The target is arsenate reductase from Methanomicrobiales.

Target sequence: MKQKVLFIGTNNAARTQMAEGYLRARYGDRYEACSAGIAPTALDPLAARMMGEIGVDISKQRAKDLALFDGKEMDYVVVLCAGGVCPMFPWAKETIHVDFPDPGRATGTPDKVMAAYRRSRDAVTAWLDGRFGVK

Starting nanobody, numbered sequentially along the chain: QVQLQESGGGLVQPGGSLRLSCAASGSTSSINIMGWYRQDPGKGRELVALITRRGMLFYAGSVKGRFTISRDNAKNTVYLEMSSLKPEDTAVYYCNARRILSEDEREDFWGQGTQVTVSS

Predicted structure:
Amino acid sequence: MKQKVLFIGTNNAARTQMAEGYLRARYGDRYEACSAGIAPTALDPLAARMMGEIGVDISKQRAKDLALFDGKEMDYVVVLCAGGVCPMFPWAKETIHVDFPDPGRATGTPDKVMAAYRRSRDAVTAWLDGRFGVK
Amino acid sequence: QVQLQESGGGLVQPGGSLRLSCAASGSTSSINIMGWYRQDPGKGRELVALITRRGMLFYAGSVKGRFTISRDNAKNTVYLEMSSLKPEDTAVYYCNARRILSEDEREDFWGQGTQVTVSS
């Protein structure tokens, strides 16, 4: 039986979508990945592009309201947020807090923005490999 | 088709307390989330606190530890207990109710707002 992992953010647009897609693609034999946001917007196309660079297609993923998970038990809830915008999800066996910079706040040239998205992707995927890739 | 009525706003000194209430009427059986937003003049609406039917909670970092949200599902009413109030808490506070229709479709309902003013 796969363990359920819910990634929670504010908008469910970039970091949480990259985390959902990566966990599903690389460790989907052991984990059932999903993601949601407190104030969902839409899948960030730059995040989808960055995941495509490493062979992970997240283009069909959607931003989802956290309320869809009200009362649903999870093995892990991973909160990818900063600055205290994290909900209290009481149906998790384990809650994990990680603090990755929001790539959507990057400014500057297109190259600098893309570099920020790549750094965020690489930080998220490396963390997932270390936390969920080890048996 | 959902109506929200706020009450409990007013003028209070720094360090004081207020209790906001918001009663929902109409087609309320499908409301998933209730909560509070606030707005300073010239700024966008800021989320303050949310509570779901089954008790998932969210607080903005600026109010965590000072504000408490609670909900009476039988009365379709949400409360915001505000303590240790600061001048920066001055705003119009809006009640929000959210109905989730599908994975990517929702409805939001808003009250008319209640003024909270914190000044000496």
């Amino acid at each position: 039986m796969k363990q359920k992992v819910l990634f929670i953010g504010t908008n469910n647009a970039a970091r949480t979508q990259m985390a959902e897609g990566y966990l599903r693609a690389r460790y989907g034999d052991r984990y059932e990945a999903c993601s949601a946001g407190i104030a969902p917007t839409a899948l960030d196309p730059l995040a989808a592009r960055m995941m495509g660079e490493i062979g992970v297609d997240i283009s069909k993923q959607r931003a989802k309201d956290l309320a869809l998970f009200d009362g649903k038990e999870m093995d892990y809830v991973v909160v990818l947020c900063a600055g205290g915008v994290c909900p209290m999800f009481p149906w998790a066996k384990e809650t994990i807090h990680v603090d990755f910079p929001d790539p959507g706040r990057a400014t500057g040239t297109p190259d600098k923005v893309m570099a920020a998205y790549r750094r965020s992707r690489d930080a998220v995927t490396a963390w997932l490999d270390g936390r969920f890739g080890v048996k | 088709q959902v109506q929200l009525q706020e009450s409990g706003g007013g003028l209070v000194q720094p360090g004081g307390s207020l209790r906001l209430s918001c009663a929902a009427s109409g087609s309320t059986s499908s409301i998933n989330i209730m909560g509070w937003y606030r707005q300073d003049p010239g700024k966008g609406r800021e989320l303050v606190a949310l509570i779901t039917r089954r008790g998932m909670l969210f607080y903005a970092g600026s109010v965590k530890g000072r504000f408490t949200i609670s909900r009476d599902n039988a009365k379709n009413t949400v409360y915001l207990e505000m303590s240790s109030l600061k001048p920066e808490d001055t705003a119009v506070y809006y009640c929000n109710a959210r109905r989730i229709l599908s994975e990517d479709e929702r409805e939001d309902f808003w009250g008319q707002g209640t003024q909270v003013t914190v000044s000496s």

All structures and changes in binding described here are computed predictions, and none has been checked by experiment.

Problem: In the first round, does F58->L/S102->L reduce the binder's affinity for the target?

Solution: No, predicted affinity seems steady, and the starting design remains the baseline. In the binder's CDR2, F58 lies against target I38, V85, C86 and P87. Leucine keeps all but C86, suggesting that this hydrophobic patch does not need an aromatic ring. Binder L102, in CDR3, makes no lasting contact.

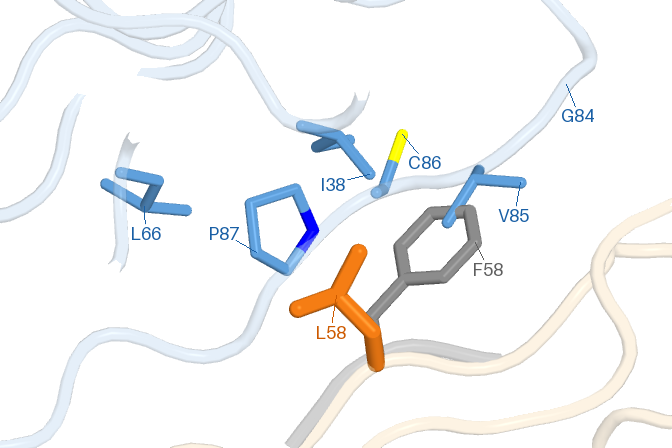
F58->L near target I38, V85, C86 and P87, with the old side chain gray, the new one orange and target residues blue. Dashes in these pictures mark polar contacts in a single prediction; the text follows the consensus of the predictions, so the two can differ.

Problem: Describe the binding consequence of Y59->W/E103->L.

Solution: Negligible, by prediction, so the baseline stays. Binder W59 gains a backbone-to-backbone hydrogen bond with target C86, though such a bond does not use the tryptophan ring. In CDR3, L103 keeps the glutamate's contact with target K64 and trades L68 for R62.

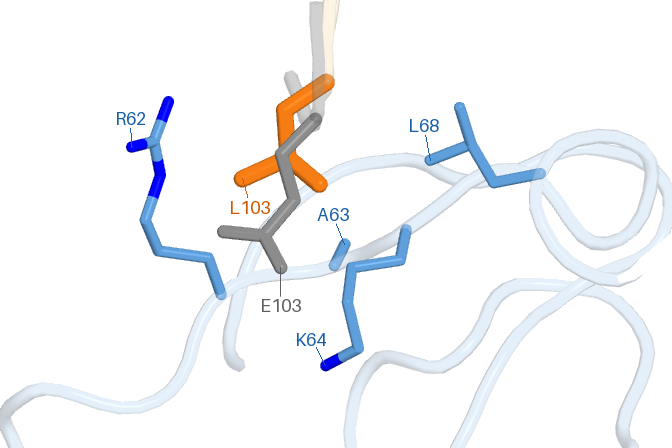
E103->L beside target R62, K64 and L68.

Problem: Is R54->Y/R98->I harmful or helpful?

Solution: Very harmful, the prediction suggests, and both mutations are dropped. In the baseline, binder R54 rests against target D70 and W91, with a backbone hydrogen bond to D70. Binder R98 forms a salt bridge with target D65 and hydrogen-bonds to the I38 backbone. The variant cannot be placed reliably on the target. Removing positive charge near these aspartates is a plausible cause, but either mutation could be responsible.

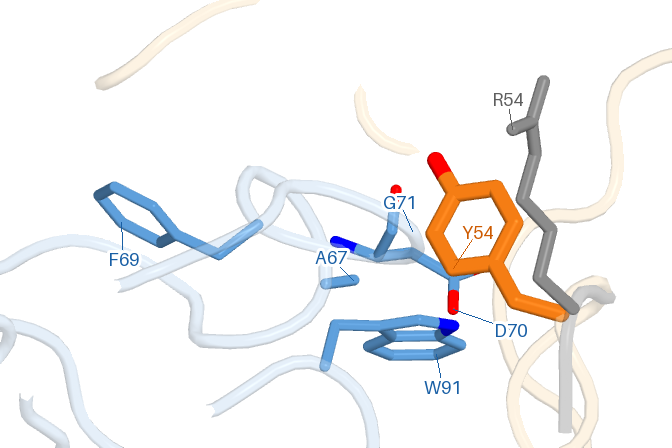
R54->Y laid onto the earlier design's pose, near target D70 and W91.

Problem: Characterise the effect of T52->K/R54->T/I100->Y on binding.

Solution: Strongly unfavourable: predicted binding suffers, and the baseline stands. The binder shifts position. Its K52 gives up the threonine's hydrogen bond to target D70 for D65 and the I38 backbone, while T54 loses contact. Binder Y100 leaves target D65, A67 and L68 for P40, and M56 comes away from target L66 and F89. New salt bridges apparently cannot make up for the disrupted fit.

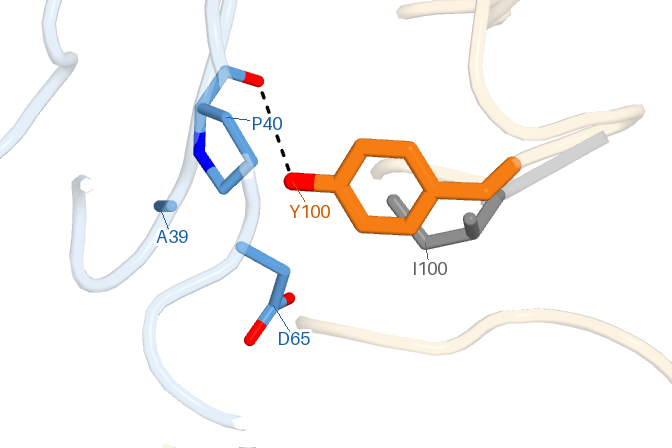
I100->Y near target A39, P40 and D65, with the old binder laid onto the new pose.

Problem: Does L57->T/F58->V reduce the binder's affinity?

Solution: No, predicted affinity rises, and this variant becomes the baseline. Binder position 57 keeps its backbone-to-backbone hydrogen bond with target M88. The smaller V58 retains target I38 and P87 but releases V85 and C86. Elsewhere, binder M56 reaches target P90 and binder D104 forms a salt bridge with target R62. Smaller side chains may let CDR2 settle better, although neither mutation can be credited alone.

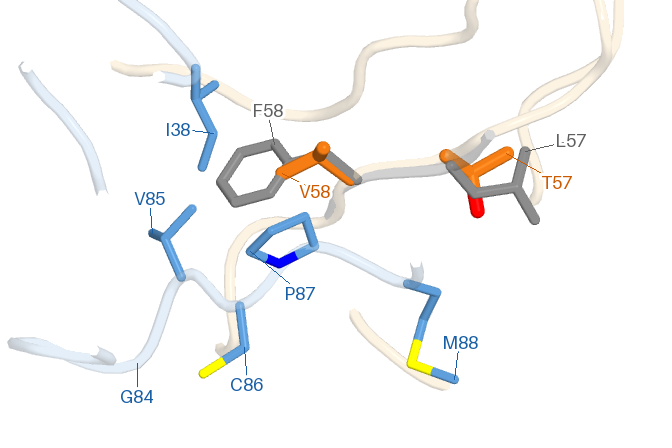
L57->T/F58->V beside target I38, P87 and M88.

Problem: What does N32->G/L50->Y/E103->S do to binding?

Solution: Decline, as modelled, so the baseline is kept. Binder G32 loses a faint contact with target A67, Y50 presses against target I38, and S103 exchanges target L68 for a hydrogen bond to R62. Meanwhile, binder R98 and R106 lose their hydrogen bonds to the target backbone at I38 and P40, respectively. The larger ring at 50 may disturb that region.

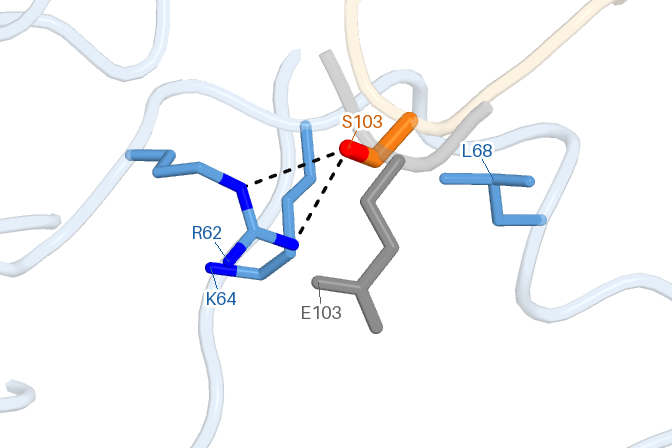
E103->S near target R62, K64 and L68.

Problem: Is G55->R/R106->S harmful or helpful?

Solution: Neither, going by the prediction, and the baseline is unchanged. Binder position 55 only grazes target D70, even as arginine, so a nearby opposite charge does not guarantee a salt bridge. In CDR3, S106 loses the arginine's packing and hydrogen bond with target P40, while binder L47 picks up target V85. R106 appears dispensable in this combination.

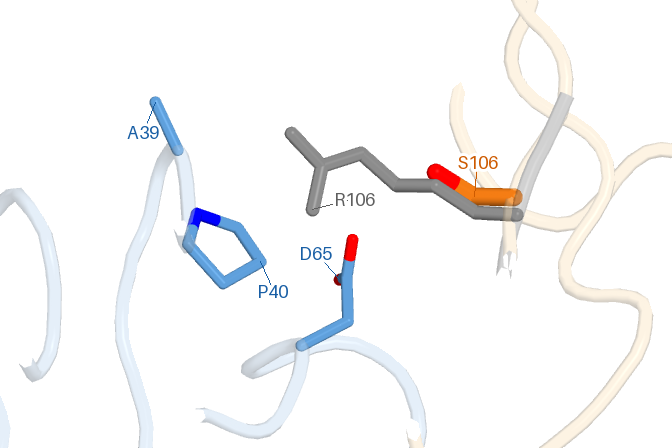
R106->S near target A39, P40 and D65.

Problem: Characterise the effect of R54->N/R106->E.

Solution: Unfavourable: computed binding weakens, and neither mutation is kept. Binder N54 still touches target D70 and W91 and adds a hydrogen bond to D70, though it loses G71. Binder E106 leaves target P40 and puts a negative charge close to target D65. Since serine was tolerated at 106, repulsion is a reasonable suspect, but the lost charge at 54 may also matter.

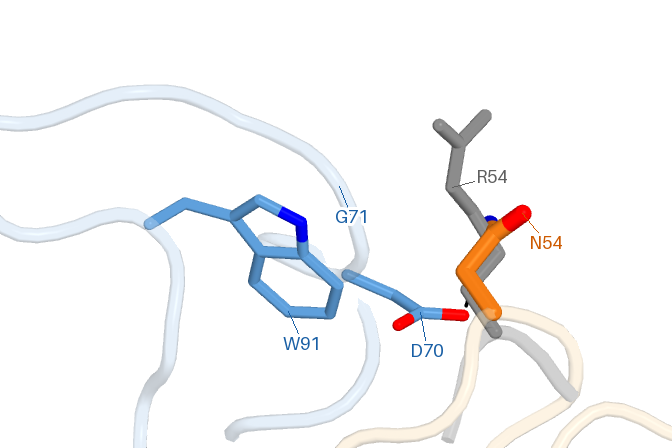
R54->N beside target D70, G71 and W91.

Problem: Does I33->R/R53->K/D108->H reduce the binder's affinity?

Solution: No, affinity is predicted to increase, and all three mutations enter the baseline. In CDR1, R33 keeps the isoleucine's contact with target A67 and adds a salt bridge to D65 and a hydrogen bond to the I38 backbone. Binder K53 preserves a backbone hydrogen bond with target D70, and H108 makes no stable contact. Binder R106 moves its hydrogen bond from the target's P40 backbone to that of A63. R33 suits this acidic site, but its contribution is not isolated.

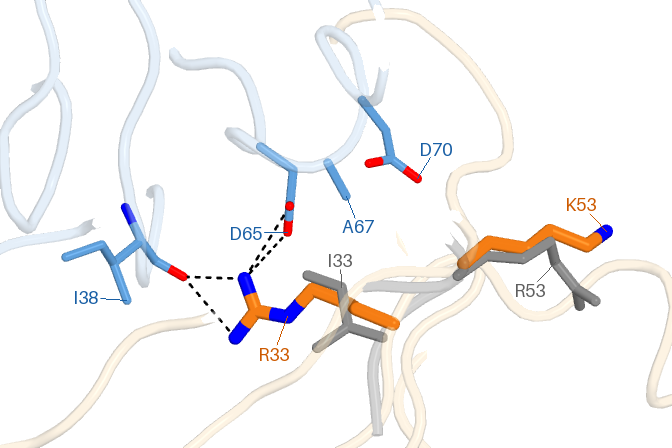
I33->R/R53->K near target I38, D65, A67 and D70.

Problem: Sum up the binding consequence of I100->R/R106->N.

Solution: Decline, according to the prediction, so the baseline holds. Binder I100 covers target D65, A67 and L68, whereas R100 reaches only L68. Binder N106 hydrogen-bonds to target D65 but loses P40 and A63, and binder R33 slips off target A67. A charged side chain may be a poor match for the small nonpolar surface of A67 and L68.

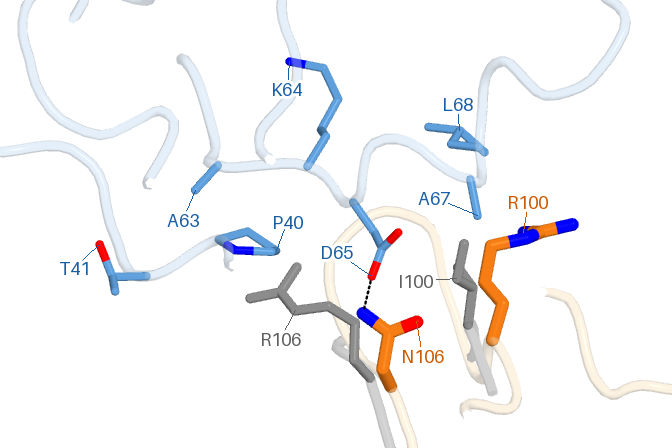
I100->R/R106->N near target P40, A63, D65, A67 and L68.

Problem: Is R33->I/K53->L/I100->L harmful or helpful?

Solution: Neither, by the computed result, and the baseline stays. Binder L100 reproduces the isoleucine's contacts, and L53 keeps the backbone hydrogen bond to target D70. Binder I33 still touches target A67 but gives up the polar bonds to D65 and I38. The contacts do not explain why this costs so little, and it cautions against crediting R33 alone for the earlier gain.

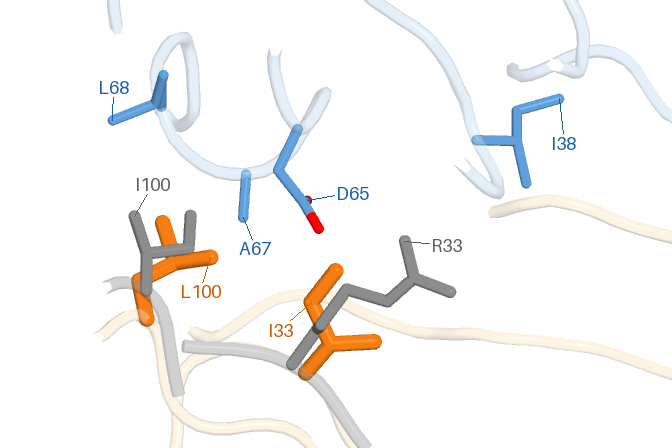
R33->I/I100->L beside target I38, D65, A67 and L68.

Problem: Characterise the effect of T52->N/R106->A.

Solution: Strongly unfavourable: predicted binding falls sharply, no dependable arrangement of the complex emerges, and the baseline is retained. There, binder T52 fits against target A67 and D70 and hydrogen-bonds to D70, while R106 contacts target P40, A63 and D65. Because a small residue at 106 was tolerated in an earlier baseline, suspicion falls more on the loss of T52, without proof.

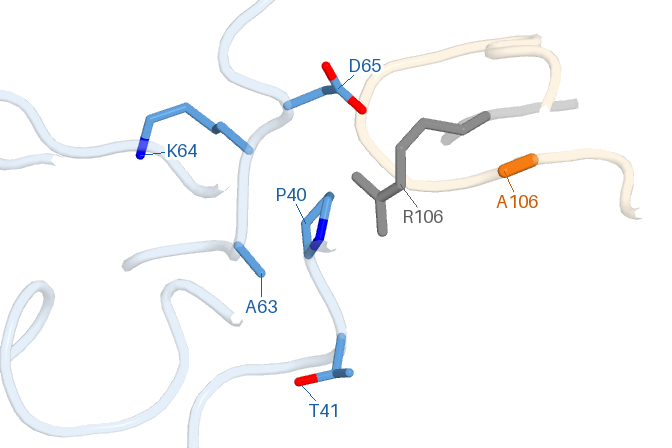
R106->A near target P40, A63 and D65.

Problem: Does R33->S/L50->F/G55->A reduce the binder's affinity?

Solution: Yes, predicted affinity decreases, and the mutations are discarded. Binder S33 loses target I38, D65 and even A67, which isoleucine could still reach. Binder F50 leans on target I38, A55 scarcely meets target D70, and R106 stops packing against target D65. Too little side chain at 33 could explain the decline, as could too much at 50, where tyrosine also accompanied one.

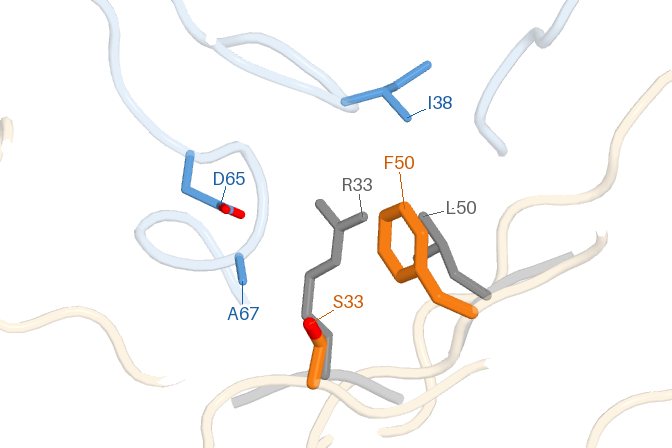
R33->S/L50->F near target I38, D65 and A67.

Problem: Give a verdict on the binding consequence of R54->T/G55->P/Y59->D.

Solution: Collapse, in the prediction, so the baseline remains. The variant finds no trustworthy placement. These CDR2 mutations remove the arginine lying against target D70 and W91, and put a charge where binder Y59 brushed target G84, V85 and C86. Proline at 55 also restricts the backbone and could distort the loop. The three effects cannot be separated.

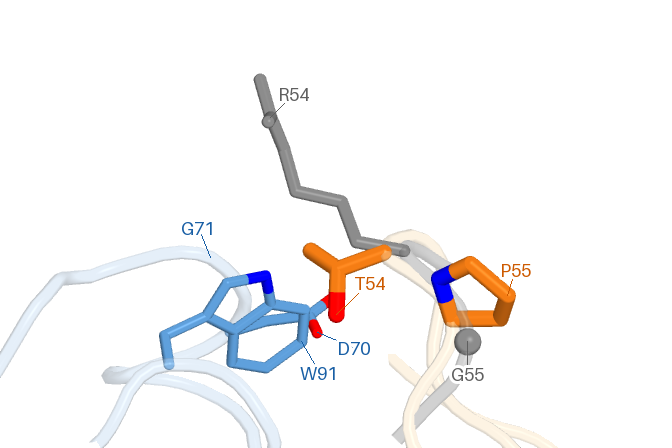
R54->T/G55->P laid onto the earlier design's pose, near target D70, G71 and W91.

Problem: Is R33->Y/D104->I harmful or helpful?

Solution: Neither, as modelled, and the baseline is unchanged. Binder Y33 lies against target D65 and A67, hydrogen-bonding to D65 and the A67 backbone. Binder I104 trades the salt bridge with target R62 for contact with A63. Binder R106 gains a salt bridge to target D65, while I100 loses target A67 and L68. These gains and losses seem to balance.

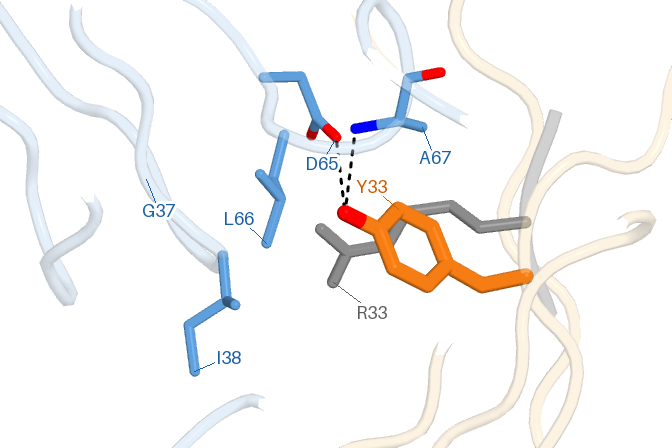
R33->Y beside target I38, D65 and A67.

The best design carries I33->R/R53->K/L57->T/F58->V/D108->H. It is predicted to bind far better than the starting nanobody, with a confidently modelled interface.

Final sequence: QVQLQESGGGLVQPGGSLRLSCAASGSTSSINRMGWYRQDPGKGRELVALITKRGMTVYAGSVKGRFTISRDNAKNTVYLEMSSLKPEDTAVYYCNARRILSEDEREHFWGQGTQVTVSS

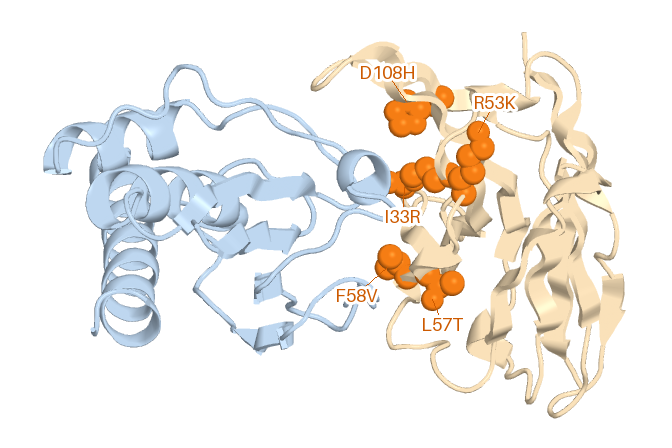
The whole final complex, with the target pale blue, the binder pale orange and side chains that differ from the start as orange spheres.

The predictions favour a binder that engages both target aspartates, D65 and D70, and the nonpolar surfaces beside them. Binder R98 pairs with D65, supported by a sizeable residue at 33: arginine, tyrosine and isoleucine all appear workable. At D70, the preference is for binder T52 and R54, since every variant replacing either fared worse, although always alongside other mutations.

For packing, the predictions favour isoleucine or leucine at binder 100 against target A67 and L68, M56 against target L66, F89, P90 and W91, and compact T57 and V58 along target P87 and M88. Binder positions 53 and 57 bond through their backbones and seem more permissive. The combinations to avoid, by prediction, include those with an aromatic ring at binder 50, serine at 33, proline at 55, arginine or tyrosine at 100, or an acidic residue at 106 facing target D65.